Client: How does an antibody grip a mostly helical surface where charged glutamates lie among greasy aromatic rings? My target is a DUF2934 domain-containing protein from Chromatiaceae.

Target sequence: MNVDPNDSPTPEQRHEMIEIAAYYLAECRGFSSEEAESDWFAAERVIDALIAERRLDRSMERERRSVAIRNALVIQES

Starting Fv, VH and VL: VH: QVQLVQSGAEVKKPGASVKVSCKASGYNTDGYAISWVRQAPGQGIEWMGWILTYSGKTNYAQKVQGRVTMTTDRSTSTAYMDLRSLRSDDTAVYYCARAFYYSSGDGYLITGFDVWGQGTTVTVSS VL: DVVMTQSPLSLPVTLGQPASISCRSSQSFLDSRAKAYFNWFQQRPGQSPRRLIYKVSDRASGVPDRFSGSGSGTDFTLKISRVEAEDVGFYYCMQMLQIPFTFGGGTKVEIK

The predicted pose of the binder on its target:
């Protein structure tokens, strides 16, 4: 079943989710500023994939978003 | 190439205000912050605050709280620092610097300062 | 506020000789992520600052390998193994551990 467009994260929510994903990627690299831009782009790709898979939506609580994002980053690296 | 280009020098009288611009180019600003610092003649460097480019969230140094406003215009990739009620000891070179930030759950972790603007001299004299 | 104390304030060095700059923080960098909050900047005469070292010991892009940083806790050191004429200027340590972000008072390196 197709994702209802009204269930998708808002642009502001998407940005916040990318900030969270970027944090976890940077943490793995020890917060190296030399890689911050590539971490941001990688975070964008993961978040947009999760939205497309309906694993992130407008109604999800912040804590659950953070867990889903962290888990997705671990799985994709394996 | 990543650049921060600032507005030109300003001469002001005490009590006036100044608005310094910092135009970013060569990168997508949405994932970054801009931090502002200043350097009085012959002195060290003093941090004034930061602004998150996408959300517009700010944090100001207590010493300038109440007199400073930082804003961004995402359509022009330009950050602004407005300092009001100027005093002679606000005479300084003002710099913007690019910073990275991350959401740590309770707030923001700021690091970087990897690219700096060329500086804007603000002179406050009667 | 976290006070960053640099020494020496003035460092005349013979060309080709080593230079060493100390920075002491009034607060310890104990967090495992604390290294991300400590940097060194170089400011050549008439120029804006540039980042020299980040994460205590990592050289920024384009910085020669004669520059090295080290330290932990409250004590940090920037070393220049062989000072060149282009190294003249001011050097600042900076903490971003807590607001307000603070810089050391600066060390002027000059060729004697």
């Amino acid at each position: 079943m197709n994702v209802d467009p009204n269930d998708s994260p808002t642009p502001e929510q998407r940005h916040e989710m990318i900030e969270i994903a970027a944090y976890y990627l940077a943490e793995c690299r020890g917060f190296s500023s030399e890689e911050a831009e590539s971490d941001w782009f990688a975070a964008e790709r993961v978040i947009d994939a999760l939205i497309a898979e309906r694993r992130l939506d407008r109604s999800m609580e912040r804590e659950r978003r953070s867990v889903a994002i962290r888990n997705a980053l671990v799985i994709q690296e394996s | 190439q990543v650049q921060l280009v600032q507005s030109g020098a300003e001469v002001k009288k005490p009590g006036a205000s100044v608005k310094v611009s910092c135009k970013a180019s060569g990168y997508n600003t949405d994932g970054y912050a801009i931090s502002w610092v200043r350097q009085a003649p012959g002195q060290g460097i003093e941090w004034m605050g930061w602004i998150l480019t996408y959300s517009g969230k700010t944090n100001y140094a207590q010493k300038v709280q109440g007199r400073v406003t930082m804003t961004t215009d995402r359509s022009t990739s330009t950050a602004y620092m407005d300092l009001r009620s100027l005093r002679s000891d606000d005479t300084a070179v003002y710099y913007c610097a690019r910073a990275f930030y991350y959401s740590s759950g309770d707030g923001y972790l700021i690091t970087g300062f990897d690219v700096w603007g060329q500086g804007t001299t603000v002179t406050v004299s009667s | 506020d976290v006070v960053m104390t640099q020494s020496p304030l003035s460092l005349p060095v013979t060309l080709g000789q080593p230079a060493s700059i100390s920075c002491r923080s009034s607060q310890s960098f104990l967090d495992s992520r604390a290294k991300a909050y400590f940097n060194w900047f170089q400011q050549r005469p008439g120029q804006s600052p540039r980042r020299l070292i980040y994460k205590v010991s990592d050289r920024a892009s384009g910085v020669p390998d004669r520059f090295s940083g080290s330290g932990s806790g409250t004590d940090f050191t920037l070393k220049i193994s062989r000072v060149e004429a282009e190294d003249v200027g001011f050097y600042y340590c900076m903490q971003m551990l807590q607001i307000p972000f603070t810089f050391g008072g600066g060390t002027k390196v000059e060729i004697k």

Consultant: It has to cover the rings without stranding polar groups away from water. Every structure and outcome here is computed, and none has been tested experimentally. Numbering is sequential along each chain; binder residues are marked VH or VL, and unmarked residues are the target's.

Client: In CDR-H1, VH Gly31 grazes His15 and Trp40, and VH Tyr32 grazes Glu37. In CDR-H3, VH Ser104 rests on Tyr23. Does VH Gly31Pro + Tyr32Phe + Ser104Ala make association less stable?

Consultant: No, predicted association becomes more stable, and this mutant becomes the working design. The proline meets Trp40, the phenylalanine settles against Glu37, and the alanine keeps Tyr23. Closer nonpolar contact may help, though no single replacement can take the credit.

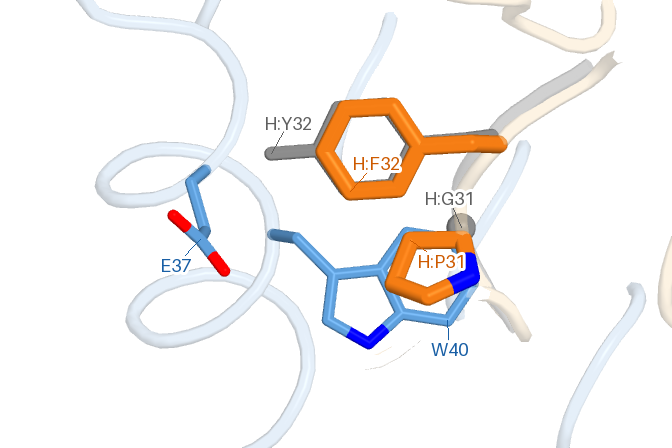
VH Gly31Pro + Tyr32Phe near target Glu37 and Trp40, with old side chains gray, new ones orange and target residues blue. Only one of the repeated predictions is pictured each time, with dashes for its possible hydrogen bonds; only those that persist from model to model count as bonds in the text.

Client: VH Pro31 lies against Trp40, while VH Tyr101 in CDR-H3 hydrogen-bonds to His15 and Glu19. Judge VH Pro31Asn + Tyr101Leu: does binding drop?

Consultant: Yes, predicted binding drops, so neither is kept. The asparagine hydrogen-bonds to Trp40, but the leucine hardly reaches Glu19. Losing the tyrosine's hydrogen bonds probably outweighs that gain.

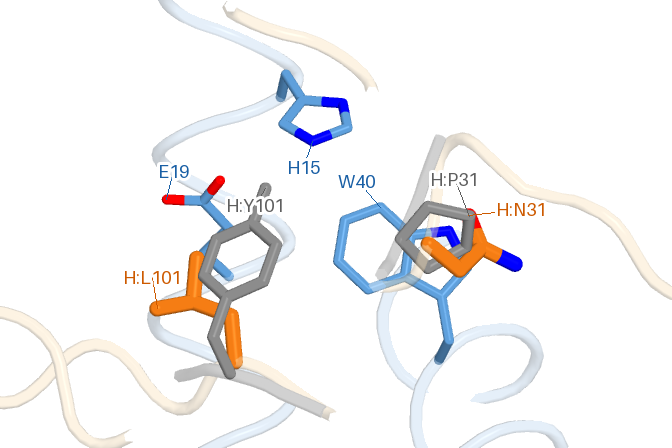
VH Pro31Asn + Tyr101Leu near target His15, Glu19 and Trp40.

Client: VH Leu109 in CDR-H3 touches Phe31. Suppose I introduce VH Leu109Ile: what happens to binding?

Consultant: Predicted binding stays put, and leucine remains. Isoleucine contacts both Tyr23 and Phe31, so either branched hydrocarbon seems to suit these rings.

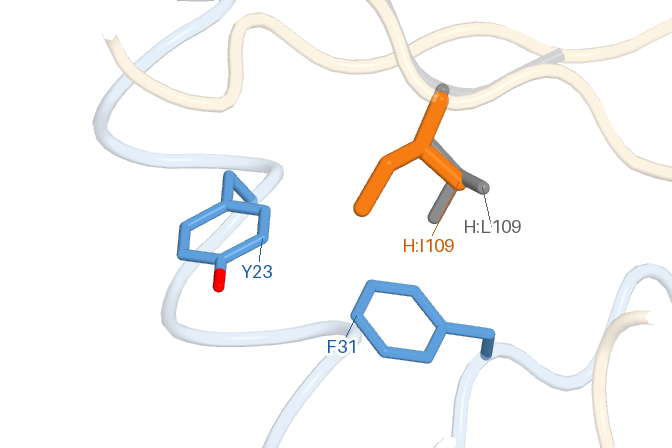
VH Leu109Ile beside target Tyr23 and Phe31.

Client: VH Tyr102 in CDR-H3 nestles against Ala22, Tyr23 and Ala26. Were the binder to carry VH Tyr102Glu, how would it fare?

Consultant: Likely far worse than the working design, which keeps its tyrosine. The mutant has no reliably predicted placement. Presumably a carboxylate cannot replace a ring on this nonpolar patch, especially with acidic residues nearby.

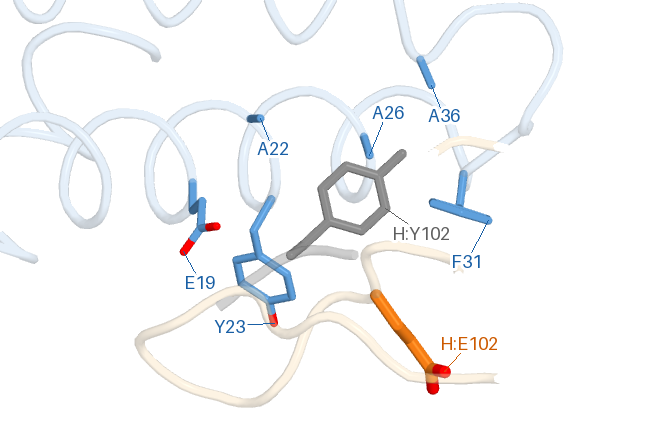
VH Tyr102Glu among target Ala22, Tyr23, Ala26 and Phe31.

Client: VH Lys57 in CDR-H2 brushes Glu16, VH Thr111 in CDR-H3 brushes Ser33, and the backbone of VL Ser61 in CDR-L2 hydrogen-bonds to Glu34. With VH Lys57Asp + VH Thr111Tyr + VL Ser61Trp, would binding get stronger?

Consultant: No, it is predicted to weaken, and the mutant is set aside. Its placement is too uncertain for contacts to explain why. Repulsion near Glu16 and crowding by the larger rings are both possible.

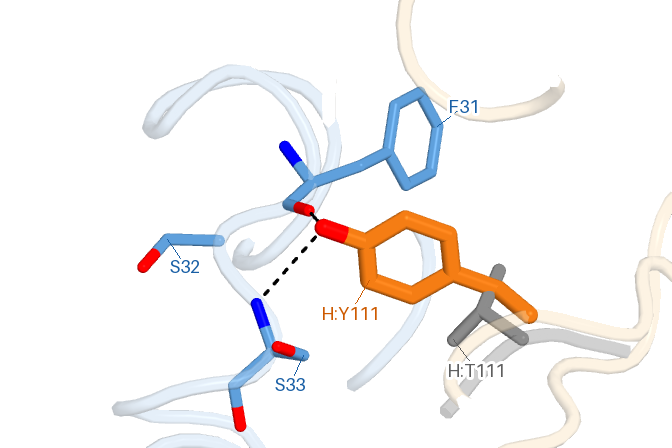
VH Thr111Tyr near target Phe31, Ser32 and Ser33.

Client: VH Gly105 has no lasting contact, while VH Tyr102 covers the Ala22 patch and VH Thr111 skims Ser33. What does VH Tyr102Glu + Gly105Ser + Thr111Val do to affinity?

Consultant: It lowers predicted affinity sharply, so the working design stands. No dependable binding arrangement emerges. The glutamate was very damaging alone and probably dominates, leaving the other replacements hard to judge.

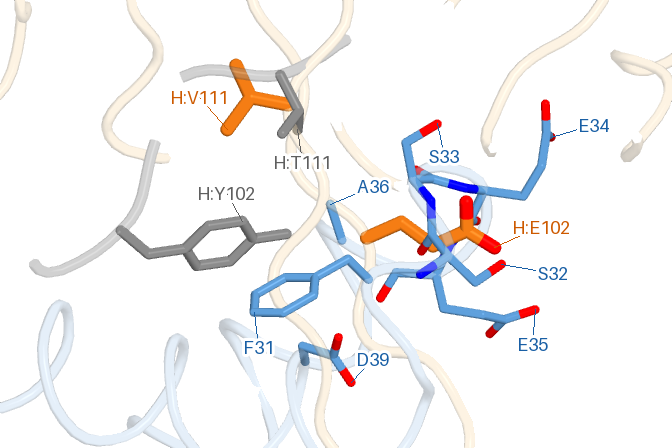
VH Tyr102Glu + Thr111Val laid onto the earlier design's pose, near target Phe31, Ser33, Ala36 and Asp39.

Client: Given that glancing contact between VH Thr111 and Ser33, does VH Thr111Ile alone make association less stable?

Consultant: No, modelled association becomes more stable, and the replacement is kept. Isoleucine presses against Phe31 and Ser33, while VL Lys55 gains contacts with Ser32 and the Arg29 backbone. A longer, wholly nonpolar side chain probably suits the Phe31 ring better.

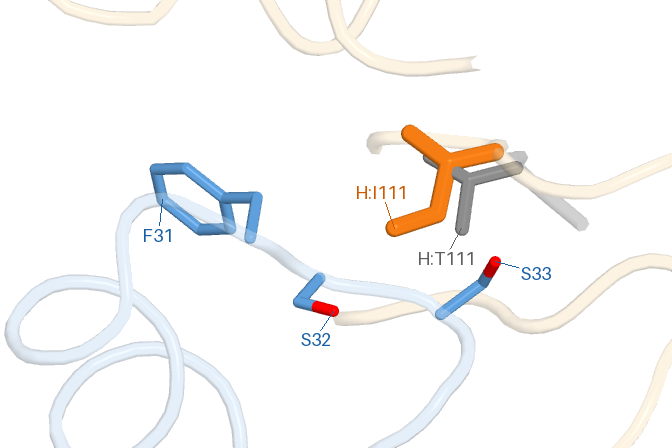
VH Thr111Ile near target Phe31, Ser32 and Ser33.

Client: VH Pro31 touches Trp40, and VL Arg33 in CDR-L1 lies across Tyr23 and Phe31. Judge VH Pro31Tyr + VL Arg33Asn: does binding drop?

Consultant: No, predicted binding climbs, and both join the working design. The tyrosine retains Trp40 and hydrogen-bonds to Glu44, the asparagine keeps only Phe31, and VH Tyr101 now engages Trp40 too. A ring with a polar tip plausibly suits neighboring tryptophan and glutamate, but the replacements' effects cannot be separated.

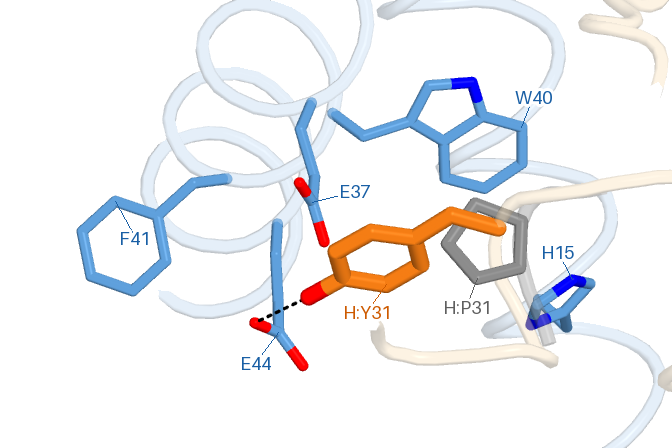
VH Pro31Tyr near target Glu37, Trp40, Phe41 and Glu44.

Client: The backbone of VH Asn28 in CDR-H1 hydrogen-bonds to Glu37. If I introduce VH Asn28Ser, what happens?

Consultant: Predicted binding stays put, so asparagine remains. Serine makes no lasting contact and some other hydrogen bonds vanish, but gains around Arg29, Ser32 and Ser33 may compensate.

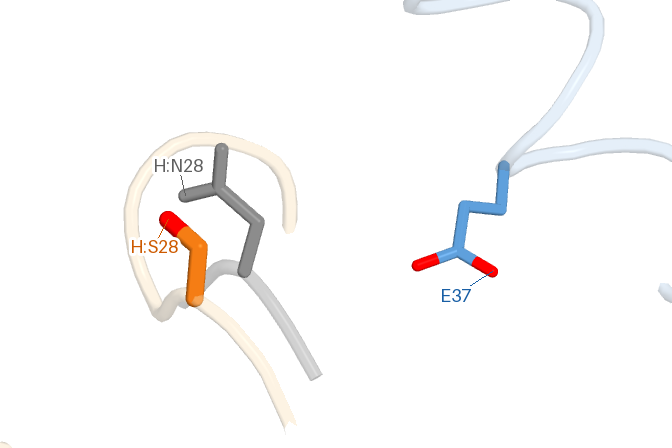
VH Asn28Ser beside target Glu37.

Client: VL Ser32 in CDR-L1 has no regular partner on the target. How would a binder carrying VL Ser32Lys fare?

Consultant: It is predicted to be on par with the working design and is not adopted. Lysine forms a salt bridge with Glu27, but the attraction may only repay the cost of shedding water and immobilizing a flexible side chain.

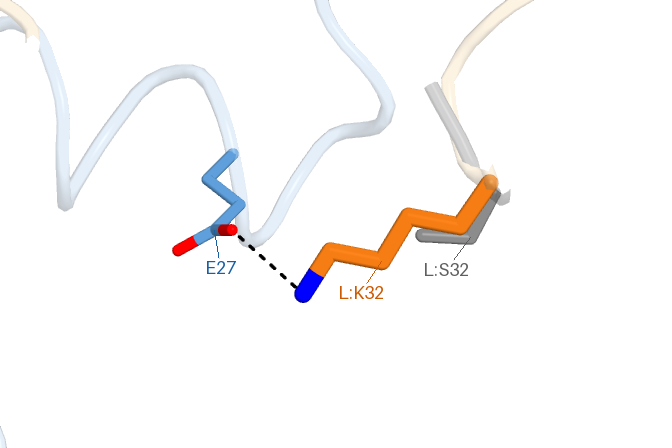
VL Ser32Lys beside target Glu27.

Client: VH Ser103 in CDR-H3 fits against Glu19 and Ile20, with a backbone-to-backbone hydrogen bond to Glu19. If the binder carried VH Ser103Tyr, would binding get stronger?

Consultant: No, it is expected to weaken, so serine stays. Tyrosine still touches Glu19 but loses Ile20 and the backbone bond. Its bulk probably holds the loop off the helix.

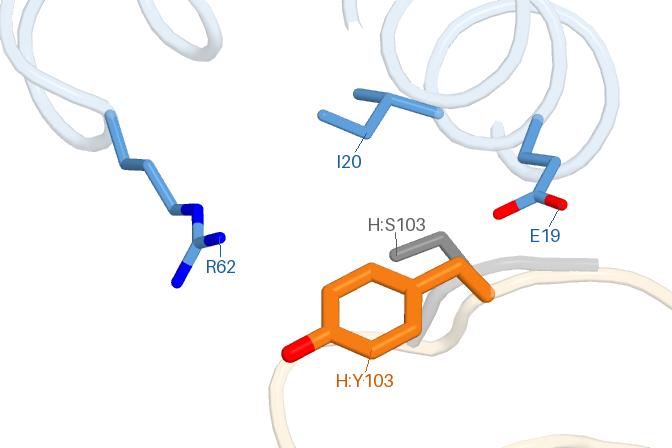
VH Ser103Tyr near target Glu19, Ile20 and Arg62.

Client: VH Tyr54 in CDR-H2 leans on His15 and hydrogen-bonds to the Pro11 backbone. What does VH Tyr54Trp do to affinity?

Consultant: It lowers computed affinity and is not kept. Tryptophan spreads over Pro11, Glu12 and His15, but the Pro11 bond disappears, as does the VH Tyr101 backbone bond to Trp40. Broader contact apparently cannot make up for them.

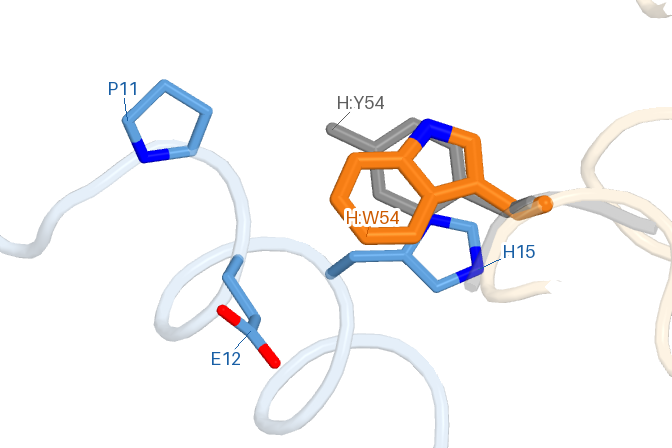
VH Tyr54Trp near target Pro11, Glu12 and His15.

Client: VH Phe32 contacts Glu37, VL Ala36 in CDR-L1 contacts Phe31, and framework VL Tyr54 skims Ser32, Ser33 and Glu34. Does VH Phe32Trp + VL Ala36Thr + VL Tyr54Trp make association less stable?

Consultant: Yes, predicted association is less stable, and none carries forward. VH Trp32 adds Ala36, VL Thr36 keeps Phe31, and VL Trp54 rests on Ser32 and Glu34. However, VH Tyr101 loses its backbone bond to Trp40, so the combined bulk may disturb the fit.

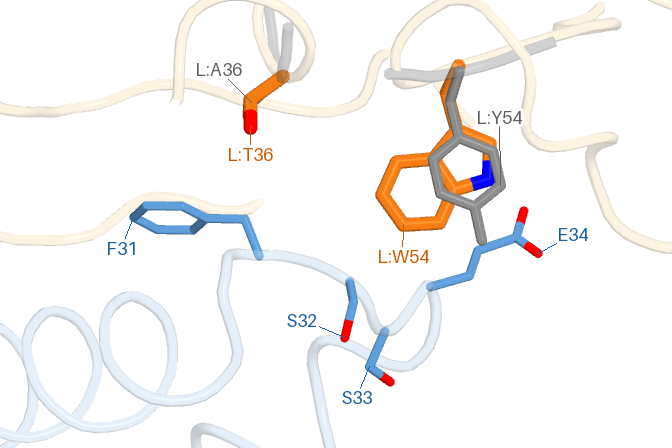
VL Tyr54Trp + Ala36Thr near target Phe31, Ser32, Ser33 and Glu34.

Client: VH Phe100 in CDR-H3 sits against Ser33 and Ala36. Judge VH Phe100Ala: does binding drop?

Consultant: No, predicted binding climbs, and alanine enters the working design. It only grazes those residues, but VH Phe32 now reaches Ala36 and VL Lys55 meets Ser32. Removing the ring may let its neighbors settle closer.

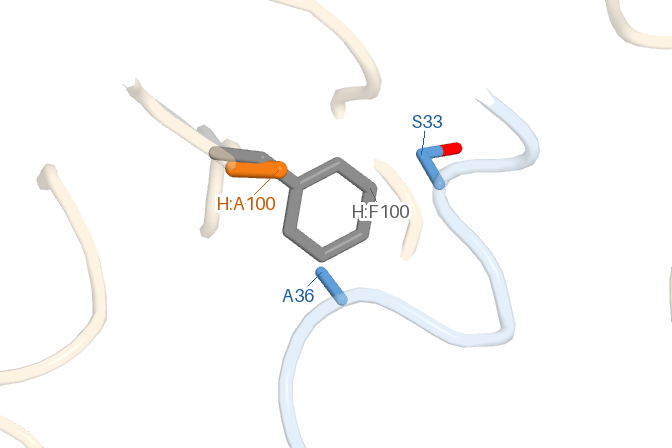
VH Phe100Ala beside target Ser33 and Ala36.

Client: VH Tyr54 still engages Pro11 and His15, and VH Ser103 now hydrogen-bonds to Arg62 besides contacting Glu19 and Ile20. Suppose I introduce VH Tyr54His + Ser103Phe: what happens?

Consultant: Predicted binding decreases, so both are dropped. Histidine keeps His15 but loses the Pro11 bond, and phenylalanine merely rests on Glu19. Both positions lose hydrogen bonds, as they did with earlier replacements, so either could contribute.

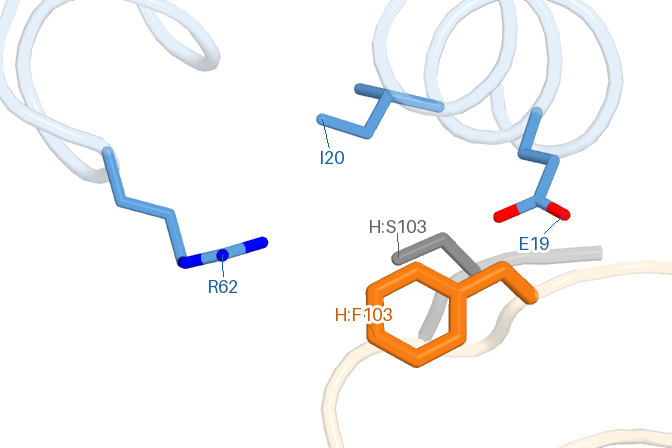
VH Ser103Phe near target Glu19, Ile20 and Arg62.

Client: VH Tyr101 hydrogen-bonds to His15 and Glu19 and also engages Trp40. Were the binder to carry VH Tyr101His, how would it fare?

Consultant: Likely worse than the working design, so tyrosine stays. Histidine retains the Glu19 bond and the Trp40 contacts but loses His15, and VH Tyr31 slips off Phe41. The shorter side chain probably cannot span the same partners.

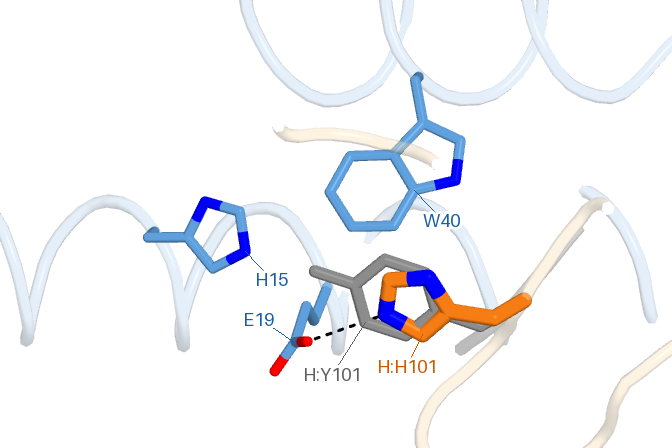
VH Tyr101His near target His15, Glu19 and Trp40.

Client: VH Leu109 touches Tyr23 and Phe31, and VL Asn33 touches Phe31. VL Lys55 in CDR-L2 contacts Ser32 and hydrogen-bonds to the Arg29 and Gly30 backbones. What does VH Leu109Tyr + VL Asn33Phe + VL Lys55Asn do to affinity?

Consultant: It greatly lowers predicted affinity, and the mutant is discarded. The phenylalanine reaches Glu27 and Phe31, but the tyrosine finds no stable contact and the asparagine only brushes Phe31. VH Ser103 also loses its backbone bond. Giving up both nonpolar cover and the lysine's hold on the loop is a plausible cause, though the blame cannot be apportioned.

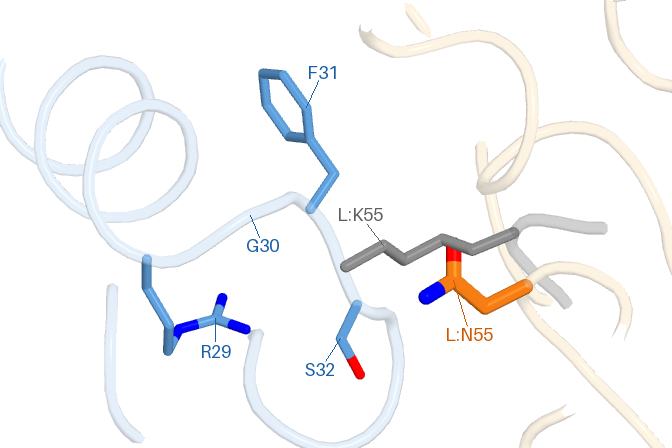
VL Lys55Asn near target Arg29, Gly30, Phe31 and Ser32.

Client: Which design comes out best overall?

Consultant: The one carrying VH Gly31Tyr + Tyr32Phe + Phe100Ala + Ser104Ala + Thr111Ile, together with VL Arg33Asn. It is predicted to bind far better than the start, with a confidently modelled interface.

Final sequence: VH: QVQLVQSGAEVKKPGASVKVSCKASGYNTDYFAISWVRQAPGQGIEWMGWILTYSGKTNYAQKVQGRVTMTTDRSTSTAYMDLRSLRSDDTAVYYCARAAYYSAGDGYLIIGFDVWGQGTTVTVSS VL: DVVMTQSPLSLPVTLGQPASISCRSSQSFLDSNAKAYFNWFQQRPGQSPRRLIYKVSDRASGVPDRFSGSGSGTDFTLKISRVEAEDVGFYYCMQMLQIPFTFGGGTKVEIK

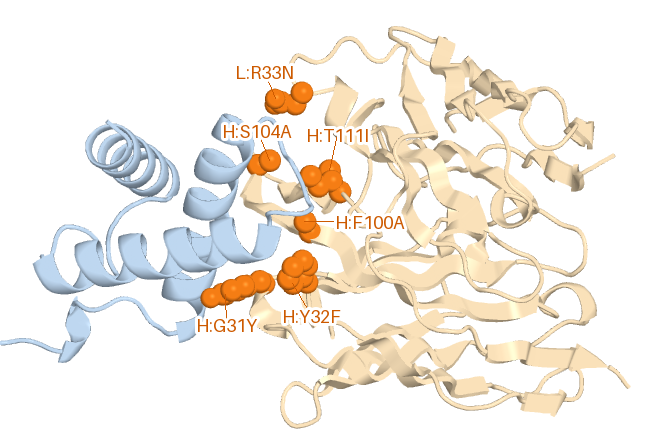
The whole final complex, with the target pale blue, the binder pale orange and side chains that differ from the start as orange spheres.

Client: So what does this target want from a binder?

Consultant: The predictions favor nonpolar cover over Ala22, Tyr23, Ala26 and Phe31. CDR-H3 supplies it through the ring of VH Tyr102, leucine or isoleucine at VH 109, and isoleucine at VH 111. They also favor tyrosines that combine packing with hydrogen bonds: VH Tyr101 at His15, Glu19 and Trp40, VH Tyr54 at Pro11 and His15, and probably VH Tyr31 at Trp40 and Glu44, though its effect is never isolated.

Small side chains fare better at two positions, with alanine at VH 100 and serine at VH 103. VL adds modelled polar contacts to the target's loop, through VL Lys55 at the Arg29 and Gly30 backbones and framework VL Arg51 at Ser33 and Glu34.

The predictions argue against glutamate at VH 102, aromatic bulk at VH 103, and replacements that sacrifice the hydrogen bonds of VH Tyr54 or VH Tyr101. Extra contact alone is a poor guide, since even a new salt bridge to Glu27 leaves predicted binding about the same.